Q: The target is diphthine--ammonia ligase from Atribacterota, possibly a single domain of it.

Target sequence: MPNNDFGKQVFVSFSGGKDSHLSLFRALQEGFRVKALLTMLSDRGDFTAGHRLPLSFLRRQAEAMGIPLFFRHTSWEEYEKHFLEMLLQFREQGFTGGVFGDIDLWPHREWVERMCAQAGLAPHLPLWGKDRLEVASAIIDHGFEAYIVVVKDQFLPPSFLGRRYDRTLVEELRALGVDVCAEEGEFHTVVVNGPTYRYPVDYTFGEVRAEEGYHILTVR

Starting minibinder: MVKVKITPELLAKLQSEAVEELLEDPEIRLLASSYFLHKRFRGGDVDSVLRDFLRANDDPGDPESVEILKSALESPEFRKAMRRR

In silico complex, binder last:
């Protein structure tokens, strides 16, 4: 593996949440040169579709980590097309692969593999097949400061918004039978500090909003 | 290629341990991939994914059939099968 790492330039698929941060950290530990964060944004505004994080916040995360942020607005209908276009641009810039935070949902892995293959890039999934508690513990033990900012109503009440992702939260999630890694989007987190940061991100929690089936804590 | 008939037997299998065998069918795997990718992107239209699948398999794809298929894909057994390596 050491010779494979020499000159390896990768991007990280970046949501601003815990899983993408841990996968970034693991890529750095494996000796990859992480030269880009890639974020797909809603075509309805400057925010991510799932985490509802504003672009301005993602820029602050990227700046605090010293890694360039690349982004693309897209509808769902054009998502694959626009994602592939970004990967082809990375390929032209000498990138050899991408890092993704998927844990064990094979439909997501197959999609990632297909996209990367079409662009001539290697997919890297450093969290793939890891135990859910191992992943959750790694996030906490490496010092990532993460907070719940989206909950899916069928799984968690809005009282979980703003909770720090710590061992107490993880134990509560287990007691409720909720996936502690939220691999199916049961909740989303935002990270404001951790081992990949040169300095913490300034942040303010705002209003709680209801969207069909979700509650969202605004982050600025 | 043999079409996937949307029968009560198929729906029961999707919600049972038999789902593992169904996932050897490329059409079922494509349905799973499309559905879960659309779920990941909250602006995605999961109902249209299910309706298109139903229509491709000789089902009219009315709203009740879409909801029944959706419920099967959200079952604990189907979701567990999505977590294979």
């Amino acid at each position: 593996m050491p010779n494979n790492d020499f000159g390896k330039q990768v991007f990280v698929s970046f949501s601003g949440g815990k899983d993408s941060h841990l996968s970034l950290f693991r890529a750095l530990q494996e000796g990859f040169r992480v030269k880009a964060l890639l974020t797909m944004l809603s075509d309805r505004g400057d925010f991510t579709a799932g985490h509802r994080l504003p672009l301005s916040f993602l820029r602050r995360q990227a700046e605090a980590m010293g890694i360039p942020l690349f982004f693309r607005h897209t509808s769902w209908e054009e998502y694959e097309k626009h994602f592939l276009e970004m990967l082809l641009q990375f390929r032209e810039q000498g990138f050899t692969g991408g890092v993704f935070g998927d844990i064990d949902l094979w439909p997501h892995r197959e999609w990632v593999e297909r996209m990367c293959a079409q662009a001539g890039l290697a997919p890297h999934l450093p969290l793939w097949g890891k135990d859910r508690l191992e992943v959750a513990s790694a996030i906490i033990d490496h010092g990532f400061e993460a907070y719940i900012v989206v909950v899916k109503d069928q799984f968690l009440p809005p009282s979980f918004l703003g909770r720090r992702y710590d061992r107490t939260l993880v134990e509560e999630l287990r007691a409720l039978g909720v996936d502690v890694c939220a691999e199916e989007g049961e909740f989303h987190t935002v990270v404001v500090n951790g081992p990949t940061y040169r300095y913490p991100v300034d942040y303010t929690f705002g209003e709680v909003r209801a969207e069909e089936g979700y509650h969202i804590l605004t982050v600025r | 290629m043999v079409k996937v008939k949307i029968t009560p037997e198929l729906l029961a299998k999707l919600q049972s341990e038999a789902v593992e065998e169904l996932l050897e069918d490329p059409e079922i795997r494509l349905l799973a991939s499309s559905y879960f990718l659309h779920k990941r992107f909250r602006g995605g239209d999961v109902d249209s994914v299910l309706r298109d699948f139903l229509r491709a398999n000789d089902d009219p794809g009315d709203p009740e059939s879409v909801e029944i298929l959706k419920s099967a894909l959200e079952s604990p057994e189907f979701r567990k099968a999505m977590r294979r390596r």

All structures and binding outcomes here come from computation rather than measurement.

How does the binder's L30A variant compare with the starting design?

A: It is predicted to bind more tightly and becomes the running best. Neither side chain at this helical position keeps contact with the target. The binder's F36 and R79 newly rest against target E184, so the benefit may be indirect.

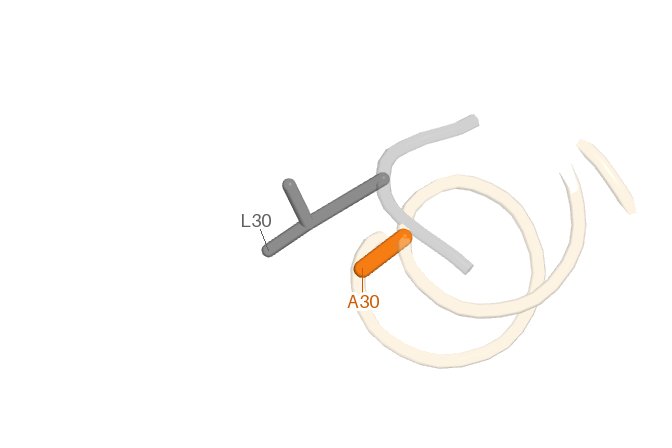
Binder mutation L30A, with the old side chain gray and the new one orange; target residues, blue in close-ups, are too distant to appear here. Throughout, dashed lines are the polar contacts of just the one model drawn; the text goes by what most predictions agree on, which may be fewer bonds.

Q: What does R40Q do to binding?

A: It impairs predicted binding and is dropped. The binder's helical R40 forms a salt bridge with target D102 and lies against target H108. Neutral glutamine keeps only the H108 contact, suggesting that the charge matters.

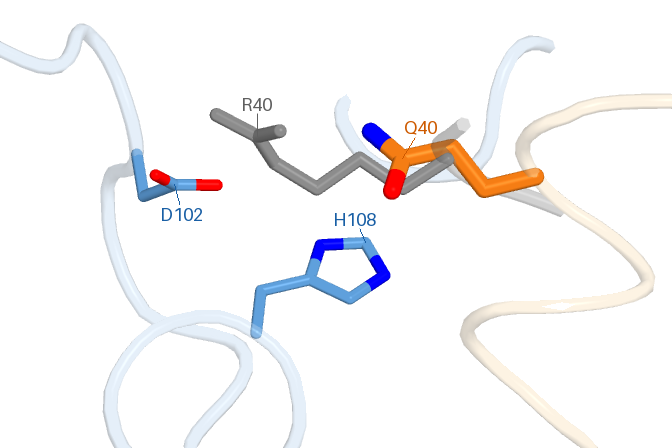
R40Q with target D102 and H108.

Q: Should I prioritize R83W?

A: No, predicted binding falls sharply. R83, in the binder's tail, touches target D104 and pairs with its charge. Tryptophan trades this for contact with target L105, and other binder contacts with target E184 and W111 disappear. A bulky neutral ring seems ill suited beside the aspartate.

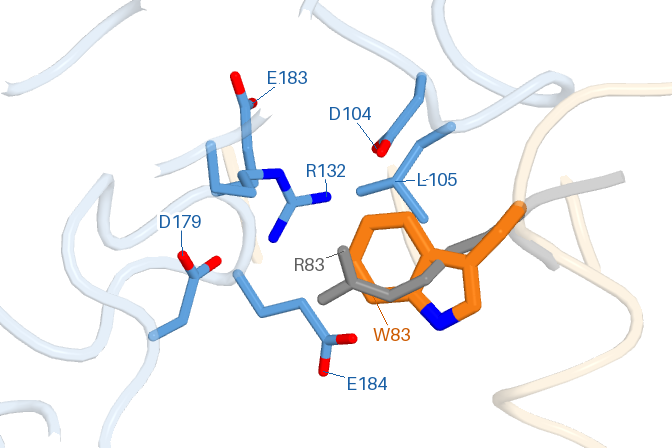
R83W with target D104, L105, R132 and nearby acidic residues.

Q: How does R83A compare with the running best?

A: It is predicted to bind far more weakly. Alanine loses the salt bridge and only grazes target D104, L105 and W106. Since a small replacement also suffers, the likely problem is losing a long, positive side chain.

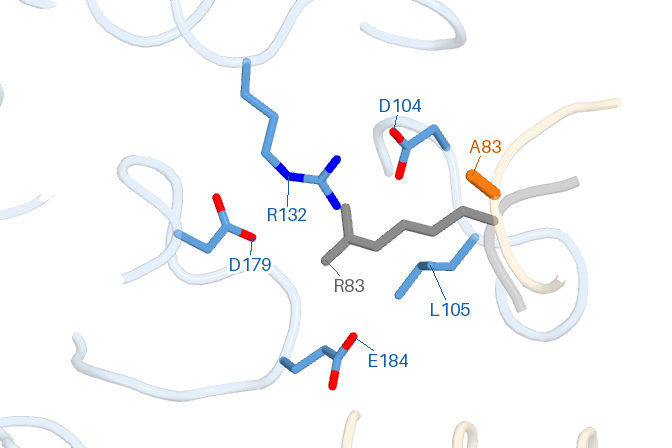
R83A with target D104, L105, R132, D179 and E184.

Q: What is the effect of R40K?

A: It enhances predicted binding and joins L30A in the running best. Lysine keeps both the salt bridge to target D102 and the contact with target H108. That supports a need for positive charge, though the contacts don't explain lysine's advantage over arginine.

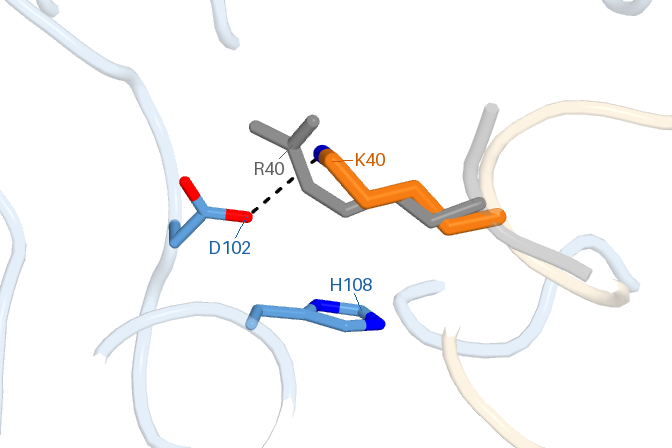
R40K with target D102 and H108.

Q: Does H38Y deserve priority?

A: Yes, predicted binding rises, and the mutation is carried forward. The binder's helical H38 touches target W76 and hydrogen-bonds to it; tyrosine keeps the contact without the bond. The pose shifts, bringing binder M1 against target W76 and Y79 and into a backbone hydrogen bond with target E77, while binder A32 and F41 each lose a tryptophan contact. A more hydrophobic partner may suit W76, though the shift could also contribute.

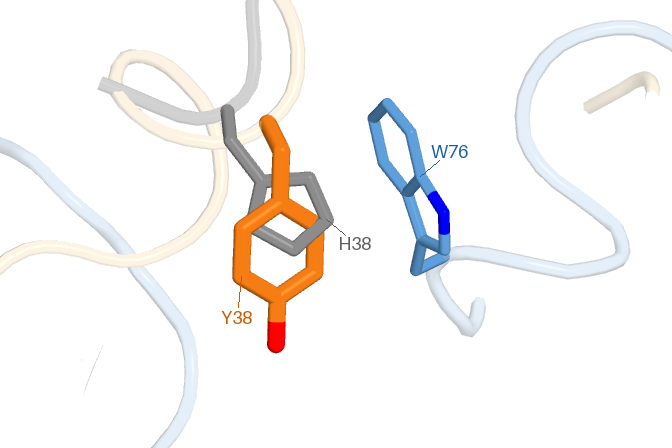
H38Y with target W76.

Q: How well does the L22K variant bind?

A: Far more weakly than the running best, by prediction. Neither residue makes lasting contact with the target, yet binder K40 loses its hold on target D102 and H108. The leucine may support the binder's own helical packing, which a charge could disturb.

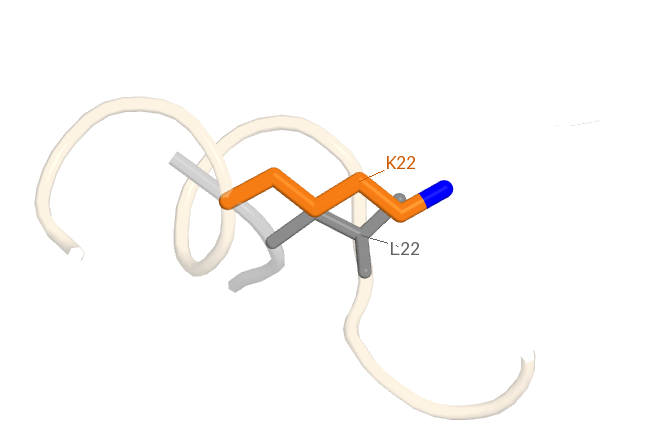
L22K, with no target residue near enough to draw.

Q: What does K39R do?

A: It leaves predicted binding about the same, so lysine stays. Both residues reach from the binder's helix to form a salt bridge with target E184, and either positive group appears sufficient.

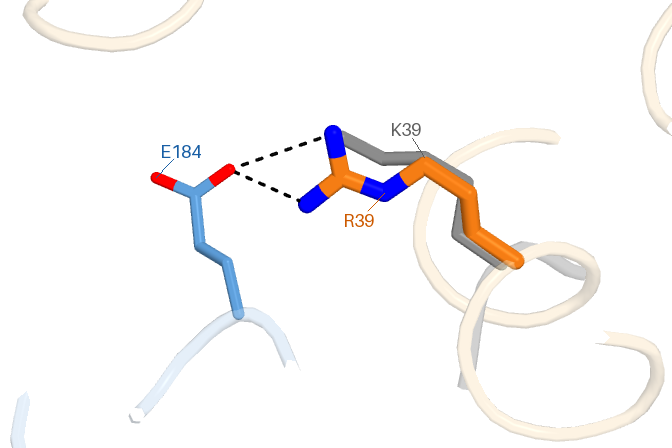
K39R with target E184.

Q: Should I favor R83K?

A: There is no particular reason to, as predicted binding hardly changes; arginine stays. Lysine loses the salt bridge but still lies against target D104, adds contact with L105, and remains near the like-charged target R132. Set beside tryptophan and alanine, this suggests that a long, positive side chain matters more than that particular bridge.

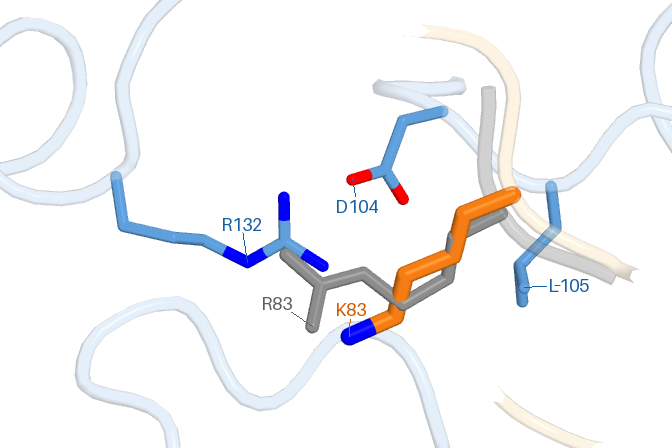
R83K with target D104, L105 and R132.

Q: How does M82E measure up to the running best?

A: It is predicted to bind much more weakly. M82, in the binder's last helix, nestles against target W106 and P107 and shares a backbone hydrogen bond with W106. Glutamate keeps only the P107 contact. Binder R29 and A81 also let go of W106, and R29 loses its salt bridge to target E110. Despite a few new contacts elsewhere, a charge seems a poor fit for this nonpolar patch.

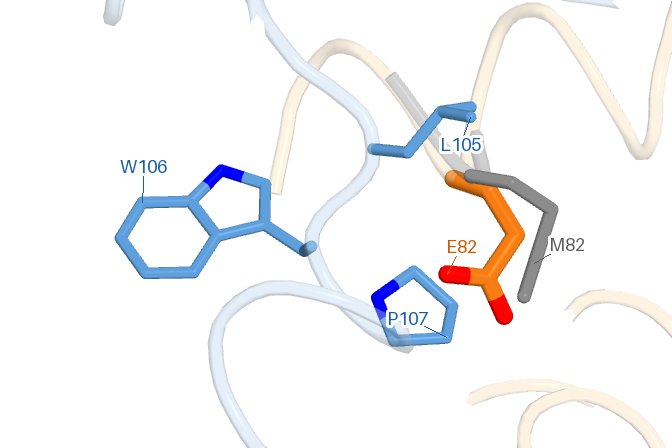
M82E with target L105, W106 and P107.

Q: How does R84A affect binding?

A: Predicted binding is essentially unchanged, and the mutation is not kept. R84, in the binder's tail, leans on target W128 and makes a backbone hydrogen bond with target D104. Alanine merely brushes target W106, so those contacts appear dispensable.

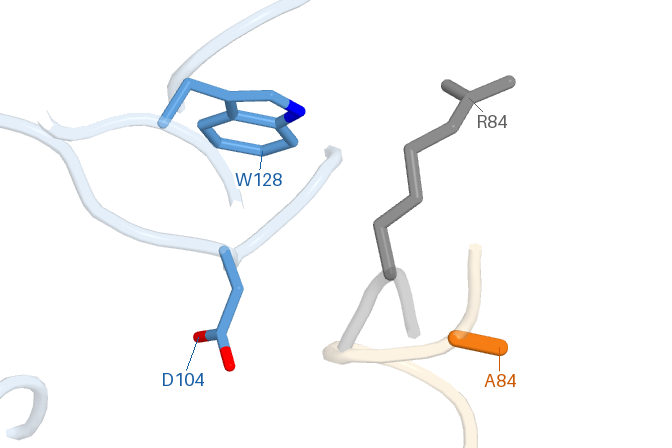
R84A with target D104 and W128.

Q: Is R85H worth prioritizing?

A: Not especially; predicted binding holds level, so arginine stays. The binder's terminal residue only skims target D131, and histidine has no persistent contact, leaving little to lose.

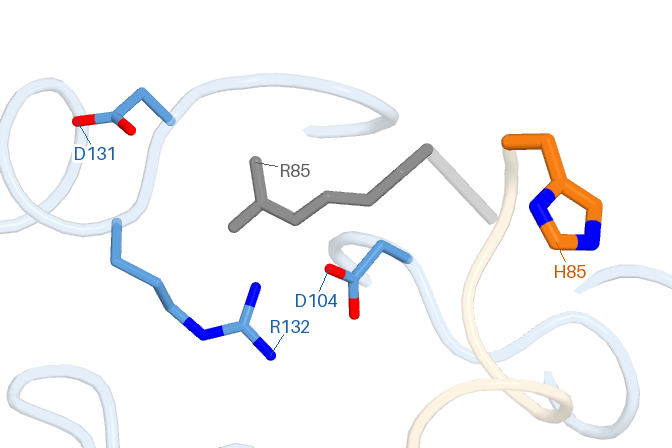
R85H with target D104, D131 and R132.

Q: How does the R42H variant bind compared with the running best?

A: More weakly in the prediction, so it is set aside. In the running best, this binder loop arginine only grazes target A49, and histidine instead grazes target W76. Such faint contacts explain little, though neighboring binder F41 loses touch with target S75, hinting at a local disturbance.

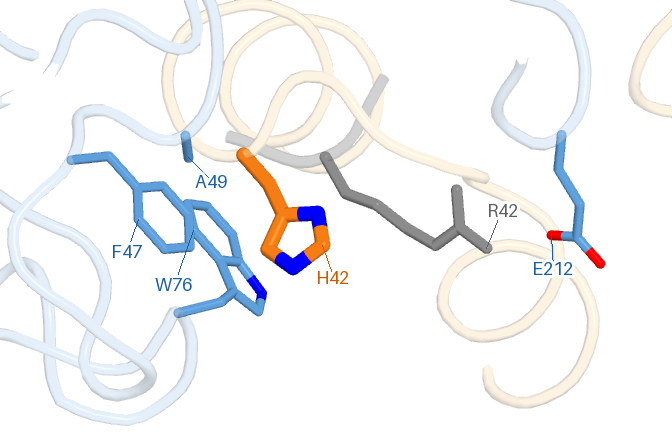
R42H with target F47, A49, W76 and E212.

Q: What does Y38L do to binding?

A: It leaves predicted binding much as it is, and tyrosine stays. Leucine also sits against target W76, so hydrophobic contact seems enough without an aromatic ring. Binder M1 loses its contacts with target E77, Y79 and E80, perhaps offset as binder F41 reaches target W111 and binder R42 and D52 reach W76.

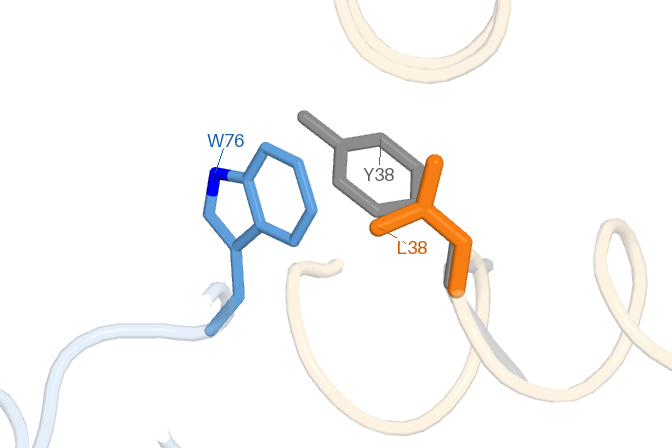
Y38L with target W76.

Q: Should I prioritize R84E?

A: There is no clear reason to; predicted binding is similar, and arginine stays. Glutamate gives up the contacts with target D104 and W128, and binder R29 loses target W106 and E110. Tolerance of even a reversed charge suggests that position 84 contributes little.

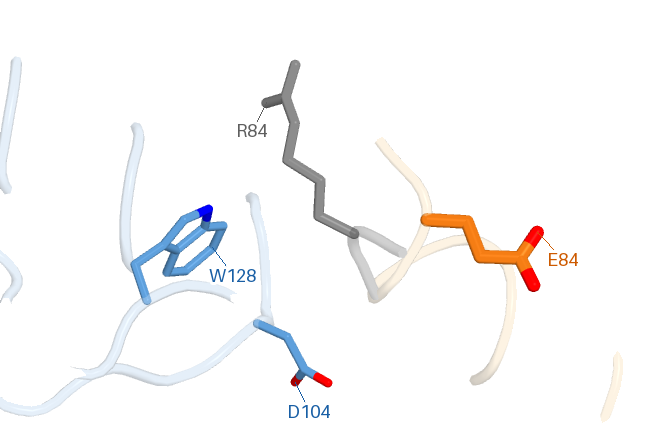
R84E with target D104 and W128.

Q: How does A56G compare with the running best?

A: It is predicted to bind more weakly and is dropped. The binder's A56 lightly brushes target W76, whereas glycine has no stable contact, and binder M1 slips from target E77 and E80. Glycine may loosen the helix holding this position, though the contacts cannot establish that.

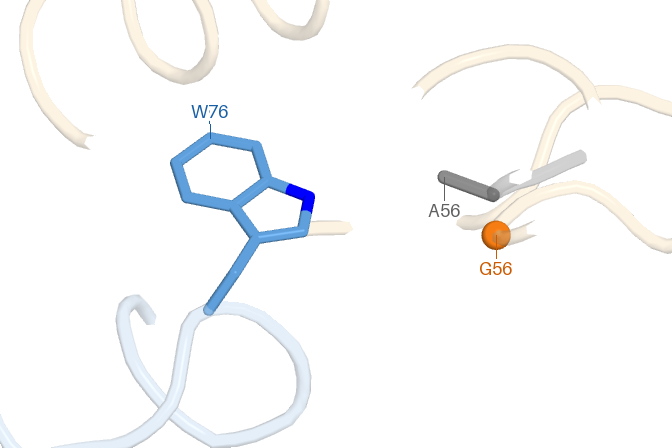
A56G with target W76.

Q: What is the effect of R29K?

A: Predicted binding stays about level, so arginine remains. The binder's helical R29 lies against target W106 and forms a salt bridge with target E110. Lysine only skims W106 and makes no bridge, suggesting that neither interaction is essential.

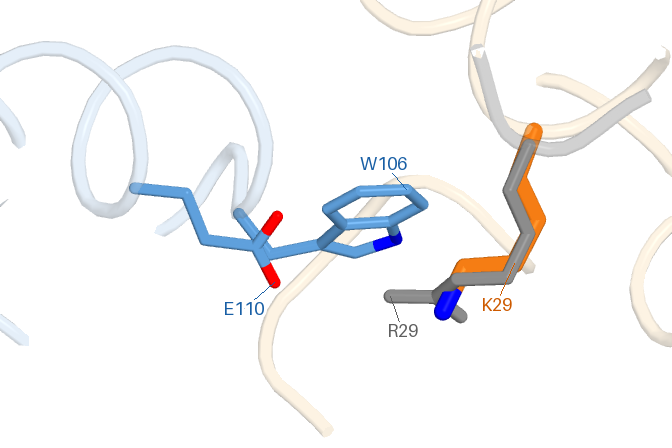
R29K with target W106 and E110.

Q: Which design is best overall?

A: The one carrying L30A, H38Y and R40K. It is predicted to bind far better than the start, with a confidently modelled interface.

Its sequence: MVKVKITPELLAKLQSEAVEELLEDPEIRALASSYFLYKKFRGGDVDSVLRDFLRANDDPGDPESVEILKSALESPEFRKAMRRR

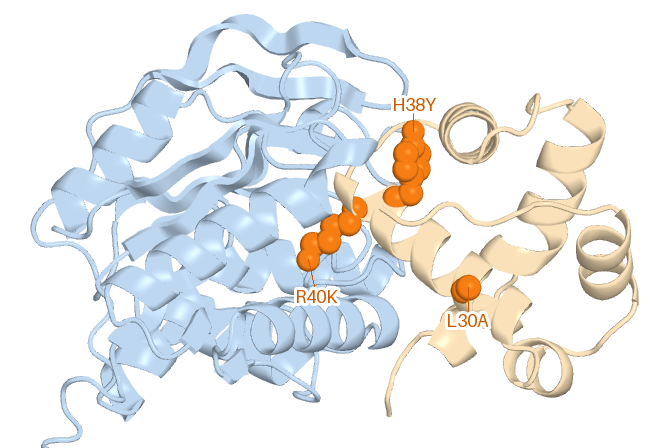
The final complex, with the target pale blue, the binder pale orange and the side chains that differ from the start as orange spheres.

Q: What does this target want from a binder?

A: The predictions favor hydrophobic contact with its aromatic patches, together with positive side chains facing its acidic residues. Around target W76, tyrosine or leucine suits binder position 38, alongside binder L37 and F41. At target W106 and P107, methionine suits position 82, with binder F36 also touching P107. The roles of F36, L37 and F41 rest on modelled contacts alone.

For charge, the predictions favor lysine at binder position 40 opposite target D102, and either lysine or arginine at 39 opposite target E184 and at 83 beside target D104. Away from the main contacts, they favor alanine over leucine at binder position 30, and keeping L22, R42 and A56. Binder positions 29, 84 and 85 tolerate the replacements tried.

The largest predicted losses, and so the changes most worth avoiding, come from glutamate at binder position 82, tryptophan or alanine at 83, and lysine at 22. Giving up the charge at 40 for glutamine is also disfavored.